# Nanobody designs against a bacterial DUF1659 domain-containing protein

Target, a DUF1659 domain-containing protein: MAVSKTPVTSSIRLSLVTGLDTQGAPILKQTNLSNVKSNALDQDLFDVANALVGLQEYSVHKIQRLDTAELIEMV

Starting nanobody (each chain numbered sequentially): QVQLQQSGGGLVQAGGSLRLSCAASGRTSDISVVGWFRQAPGKEREFVGGIVWKSGTITYADSVRGRFTISRDDAKATVYLQMNSLKPEDTAVYYCATILPYRGSPGVDGYKIWGQGTQVTVSS

All structures and outcomes described here are computed predictions, not laboratory measurements.

## 1. V33→I, P106→T

In CDR1, V33 rests against target L20, while P106 in CDR3 has no lasting contact. Together the mutations are predicted to improve binding, and this becomes the working design. I33 reaches target V17 and P26 as well as L20, and T106 stays free. Fuller hydrophobic packing is a plausible cause, although neither mutation is tested alone.

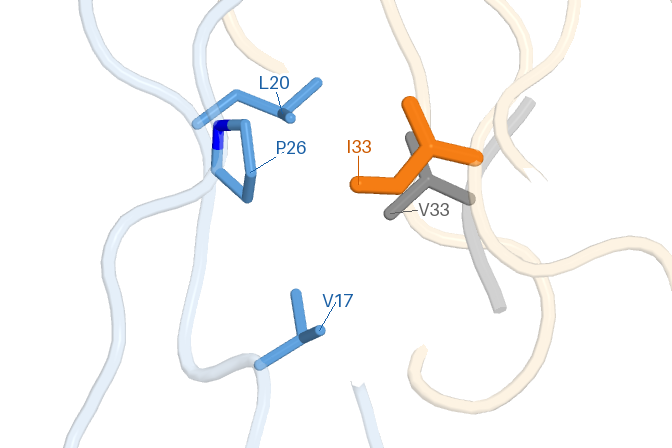
V33→I with target V17, L20 and P26; in close-ups the old side chain is gray, the new one orange and target residues blue. Dashes in these pictures mark polar contacts in a single prediction; a bond that most other predictions lack is treated as absent in the text.

## 2. V52→F, Y102→G, G107→D, V108→E

V52 in CDR2 contacts target V17, G19 and L20. In CDR3, Y102 lies against target F46, V60, K62 and I63 and hydrogen-bonds to N50 and the H61 backbone; G107 grazes target A25 and P26, and V108 covers G24 and A25. Predicted binding is much weaker. F52 retains only target V17, G102 makes only backbone bonds, and both acidic residues lack steady contact, suggesting a broad loss of nonpolar packing.

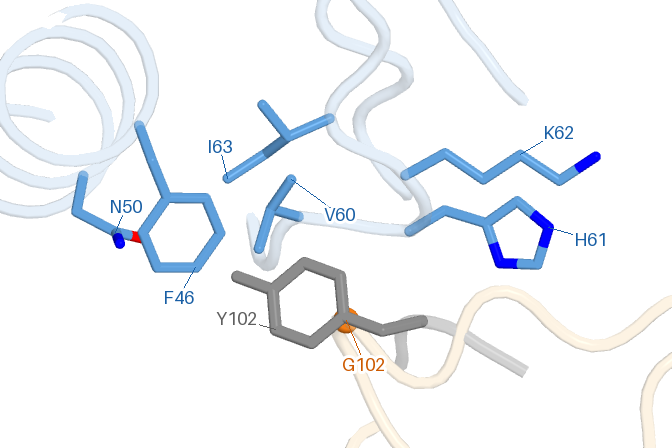
Y102→G with target F46, N50 and V60 to I63.

## 3. K54→N, Y102→R, R103→D, T106→P

K54 in CDR2 leans on target S59, Y102 occupies the patch around target V60, and R103 and T106 have no steady partner. This combination is predicted to stabilize the complex and is carried forward. N54 hydrogen-bonds to the target E57 backbone, and R102 keeps the bond to target N50. The backbones of R102, D103 and G104 pair with target V60 and H61, while S32 bonds to target S59. These polar contacts may outweigh the lost aromatic packing.

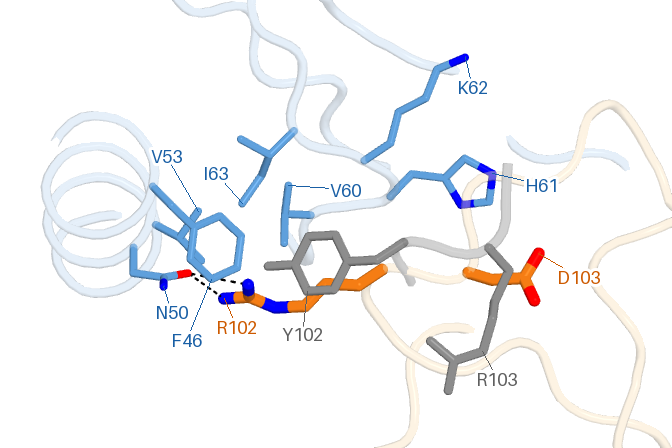
Y102→R and R103→D with target F46, N50, V53 and V60 to I63.

## 4. Y111→N

Y111 in CDR3 lies on target G24 and hydrogen-bonds to its backbone. The mutation is predicted to impair binding severely. No reliable pose emerges, possibly because asparagine is too short to replace either the ring or its hydroxyl.

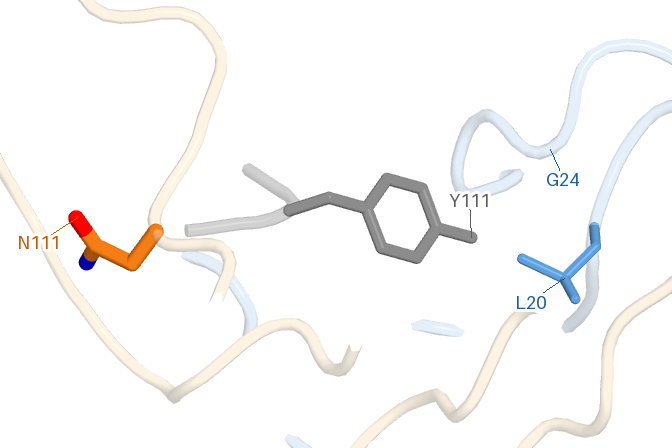
Y111→N, overlaid on the earlier pose, with target L20 and G24.

## 5. I33→V, N54→R, I99→P, R102→Y

I33 contacts target V17, L20 and P26, and I99 in CDR3 also touches P26. N54 bonds to target E57, and R102 to target N50 and V60. The set is predicted to destabilize the complex. R54 reaches target V53 and Y102 regains F46 and I63, but neither V33 nor P99 holds target P26, and D103 loses its backbone bond. Those losses may dominate.

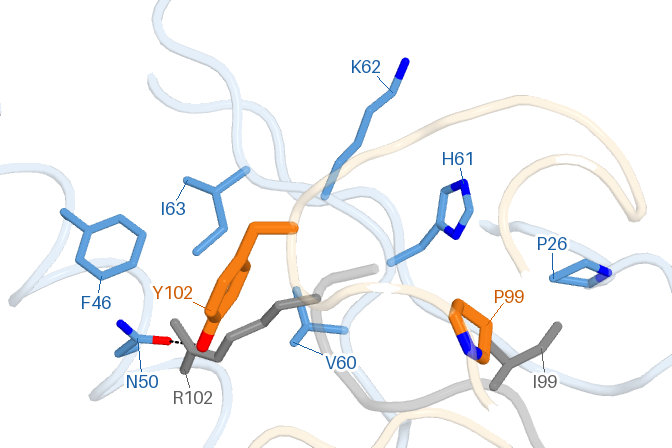
R102→Y and I99→P with target P26, F46, N50 and V60 to I63.

## 6. S32→N, N54→R, G107→S, V108→P

S32 in CDR1 bonds to target S59 and N54 to target E57; G107 and V108 sit by target A25. Predicted binding is far weaker. N32 keeps its bond and R54 finds the target V53 and Q56 backbone, but P108 gives up target G24 and A25, which S107 only skims. R102 and G104 also lose their backbone pairing, suggesting a displaced CDR3.

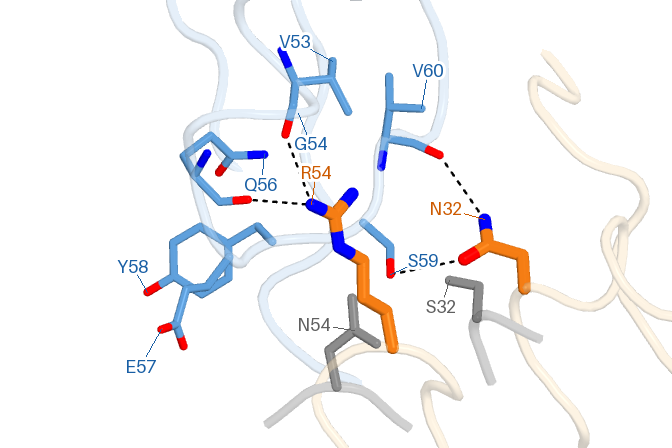
N54→R and S32→N with target V53, G54 and Q56 to V60.

## 7. Y111→T

The Y111 contact with target G24 is changed again. Threonine is predicted to destabilize the complex greatly, leaving no dependable pose. A hydroxyl on a short side chain appears insufficient, pointing to the reach or flat surface of tyrosine.

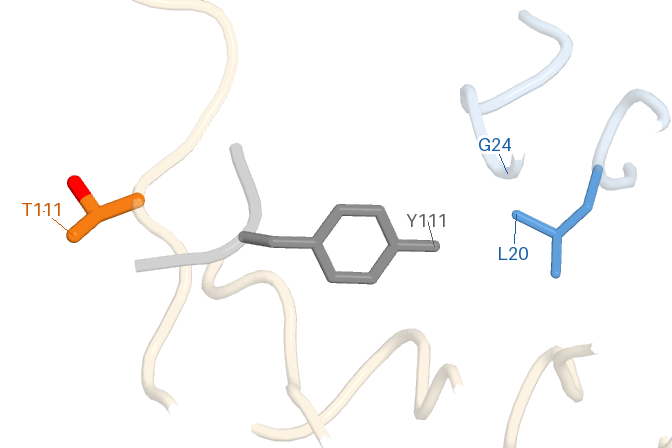
Y111→T, overlaid on the earlier pose, with target L20 and G24.

## 8. R102→L

R102 hydrogen-bonds to target N50 and meets V60 through both side chain and backbone. Predicted binding is essentially unchanged, and design 3 remains the working design. L102 loses the N50 bond but adds packing with target F46, K62 and I63, so hydrophobic contact may compensate for the polar one.

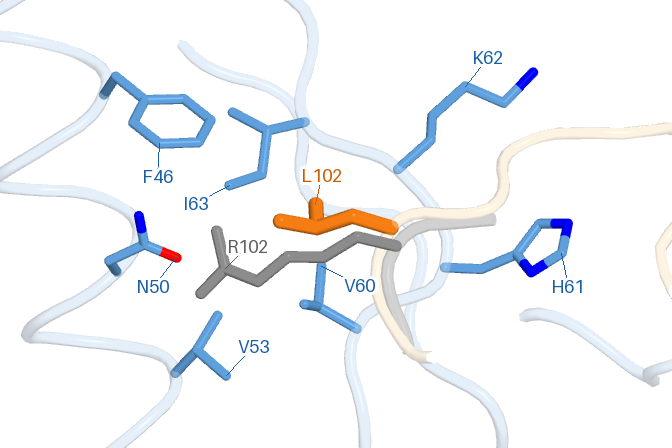
R102→L with target F46, N50, V53 and V60 to I63.

## 9. D103→T

D103 pairs with target H61 through its backbone. Threonine here is predicted to impair binding. The same bond persists, so the contacts do not explain the result; lost charge or altered loop preferences are possibilities.

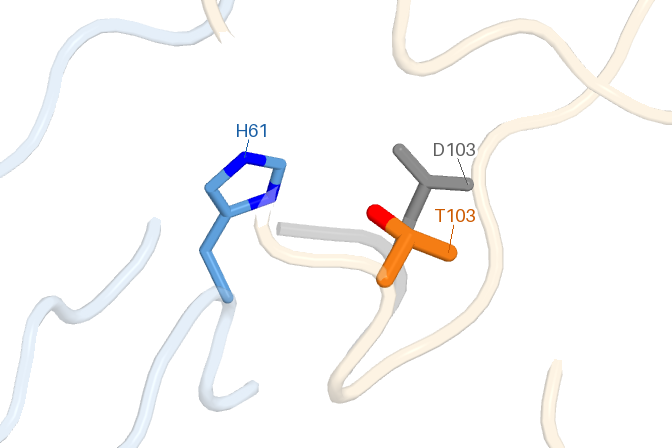
D103→T with target H61.

## 10. N54→K

N54 hydrogen-bonds to the backbone of target E57. With lysine, predicted binding stays about level, and the mutation is not kept. K54 only brushes target Q56 to S59, suggesting that the asparagine bond is dispensable.

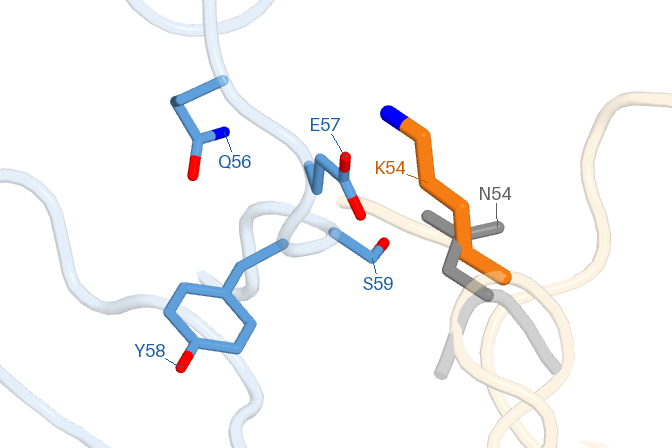
N54→K with target Q56, E57, Y58 and S59.

## 11. S32→T, I51→Y, T57→G, I99→R

S32 bonds to target S59, and I99 contacts target P26. In CDR2, I51 grazes target L20, and T57 grazes target T18 and G19. These mutations are predicted to impair binding strongly. T32 touches target S59 without bonding, G57 loses contact, and Y51 and R99 keep their predecessors' partners. V52 also leaves target V17 and D103 loses its bond to target H61, so the damage may be distributed.

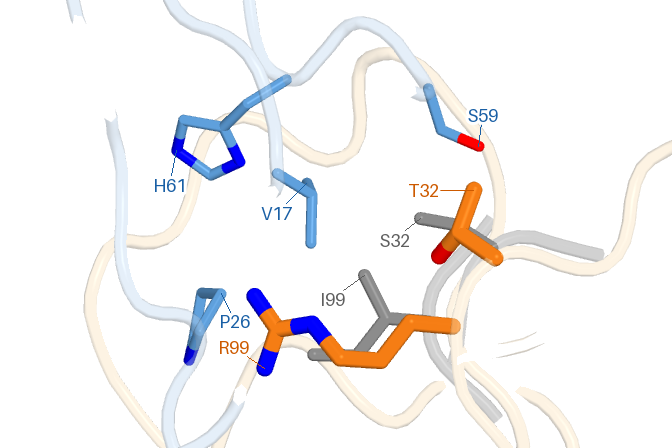
I99→R and S32→T with target V17, P26, S59 and H61.

## 12. T57→R

T57 makes only glancing contact with target T18 and G19. Arginine leaves predicted binding much the same and is not retained. Its contact is equally marginal, consistent with a tolerant position at the interface rim.

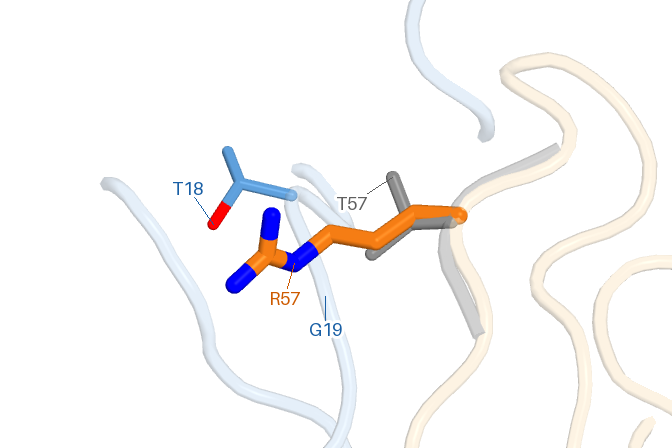
T57→R with target T18 and G19.

## 13. P101→S

P101 in CDR3 lightly touches target S59 and V60. The mutation is predicted to stabilize the complex, giving a new working design. S101 hydrogen-bonds to the target V60 backbone, which proline, lacking a donor, cannot do. The loop also appears to adjust: S105 bonds to target H61, which D103 now only grazes.

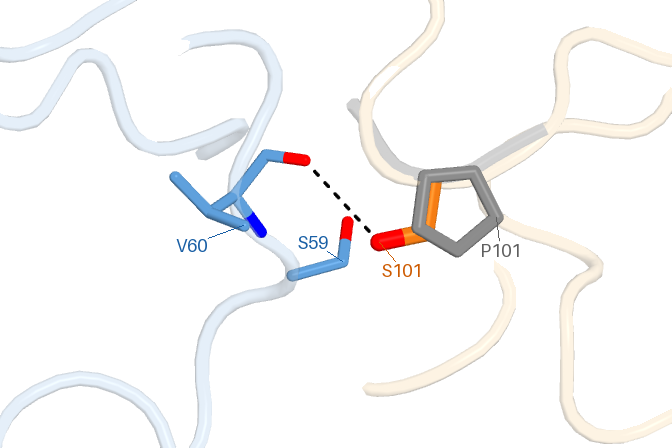
P101→S with target S59 and V60.

## 14. N54→Y, D103→Q

N54 bonds to the target E57 backbone, and D103 sits loosely beside target H61. The pair is predicted to destabilize the complex markedly. Y54 lies against target E57 and Y58, and Q103 pairs with the H61 backbone, but S101 loses its bond to target V60. Undoing that bond may contribute.

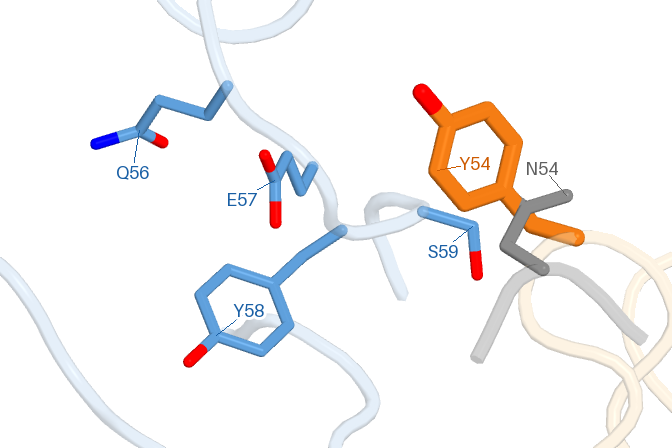
N54→Y with target Q56, E57, Y58 and S59.

## 15. S32→G, Y111→K

S32 hydrogen-bonds to target S59, and Y111 to target G24. Predicted binding is much weaker, with no credible pose. Given designs 4 and 7, removing the tyrosine could suffice, leaving the effect of G32 unresolved.

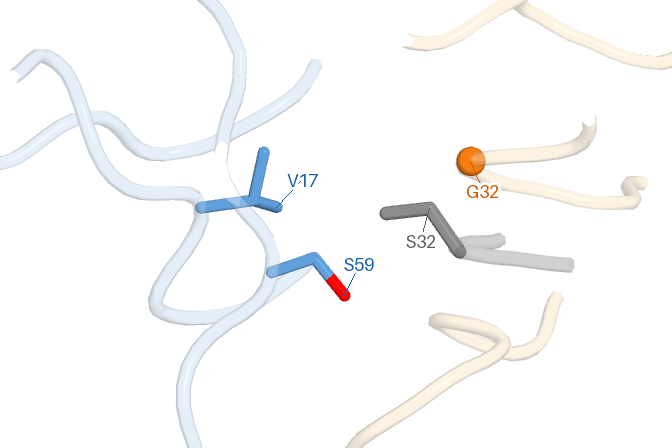
S32→G with target V17 and S59.

## 16. T59→L, G104→T

T59 in CDR2 lies along target L20, D21 and T22 and bonds to the L20 backbone; G104 pairs with the target H61 backbone. The changes are predicted to impair binding. L59 keeps the packing but has no hydroxyl for the bond, and T104 touches target K62 instead. S105 also loses its bond to target H61, though D103 gains one. Packing seems a poor replacement for these hydrogen bonds.

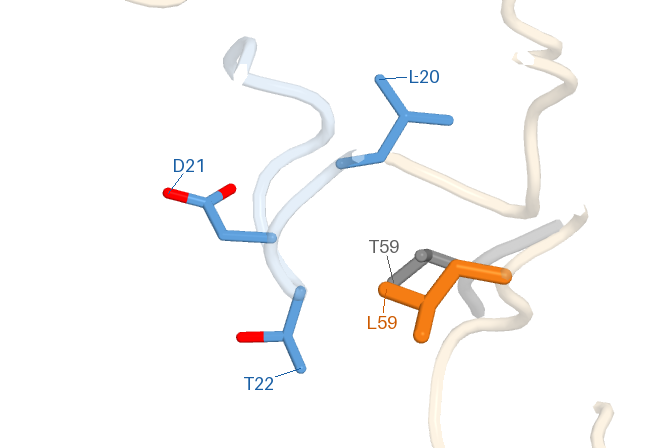
T59→L with target L20, D21 and T22.

## 17. N54→K, I99→N, R102→Y, V108→A

N54 bonds to target E57 and R102 to target N50 and V60, while I99 and V108 cover target G24 to P26. Predicted binding is considerably weaker. K54 and Y102 both make extensive contacts, but N99 and A108 disengage, and the S32 and G104 bonds disappear. As in design 5, gains elsewhere apparently fail to offset reduced packing around target P26.

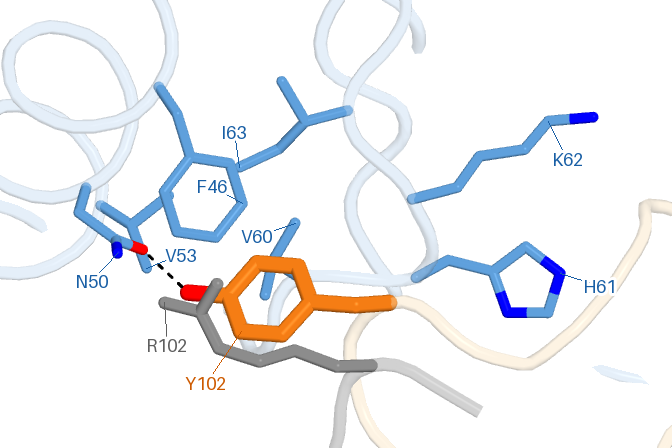
R102→Y with target F46, N50, V53 and V60 to I63.

## 18. G50→P, T59→S, D103→V, G104→A

G50 in CDR2 skims target L20, where T59 packs and bonds. D103 grazes target H61, and G104 pairs with it. The combination is predicted to destabilize the complex severely, and no trustworthy pose results. Replacing both glycines may restrict backbone shape, but no single cause can be assigned.

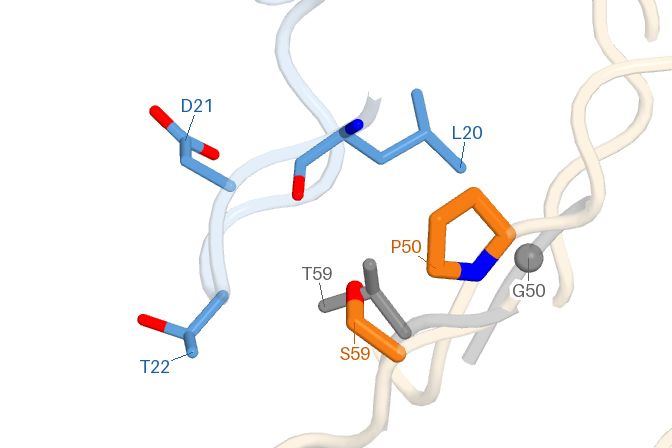
T59→S and G50→P, overlaid on the earlier pose, with target L20, D21 and T22.

## Final design and target preferences

Design 13 is the best overall, with a confidently modelled interface and predicted binding far stronger than at the start. It carries V33→I, K54→N, P101→S, Y102→R and R103→D.

Final sequence: QVQLQQSGGGLVQAGGSLRLSCAASGRTSDISIVGWFRQAPGKEREFVGGIVWNSGTITYADSVRGRFTISRDDAKATVYLQMNSLKPEDTAVYYCATILSRDGSPGVDGYKIWGQGTQVTVSS

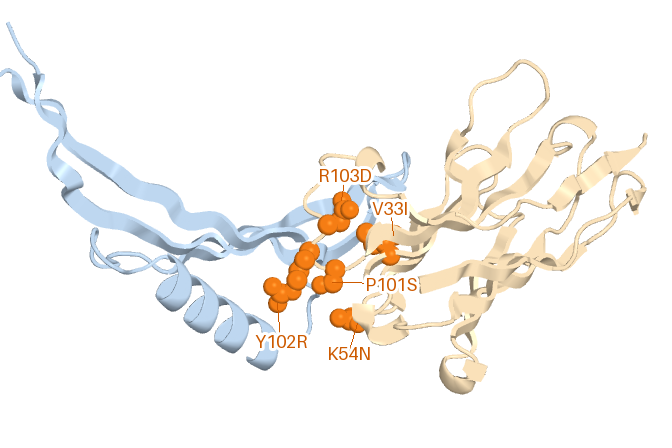
The final complex, with the target pale blue, the binder pale orange and side chains that differ from the start as orange spheres.

Along target V17 to P26, the predictions favor nonpolar packing from binder I33, F47, V52, I99 and V108, with backbone-directed hydrogen bonds from T59 and Y111. Y111 has the clearest support, since both single replacements leave no reliable pose.

Along target E57 to H61, they favor small polar or flexible binder residues that meet the target's hydrogen-bonding groups: S32, S101, G104 and S105. Aspartate is preferred to threonine at binder position 103. There is more freedom at binder positions 102 (arginine or leucine), 54 (asparagine or lysine) and 57 (threonine or arginine).

The predictions argue against replacing Y111, thinning the packing on target G24 to P26, or disturbing the CDR3 bonds to target V60 and H61, although the last two cautions rest mainly on combined mutations.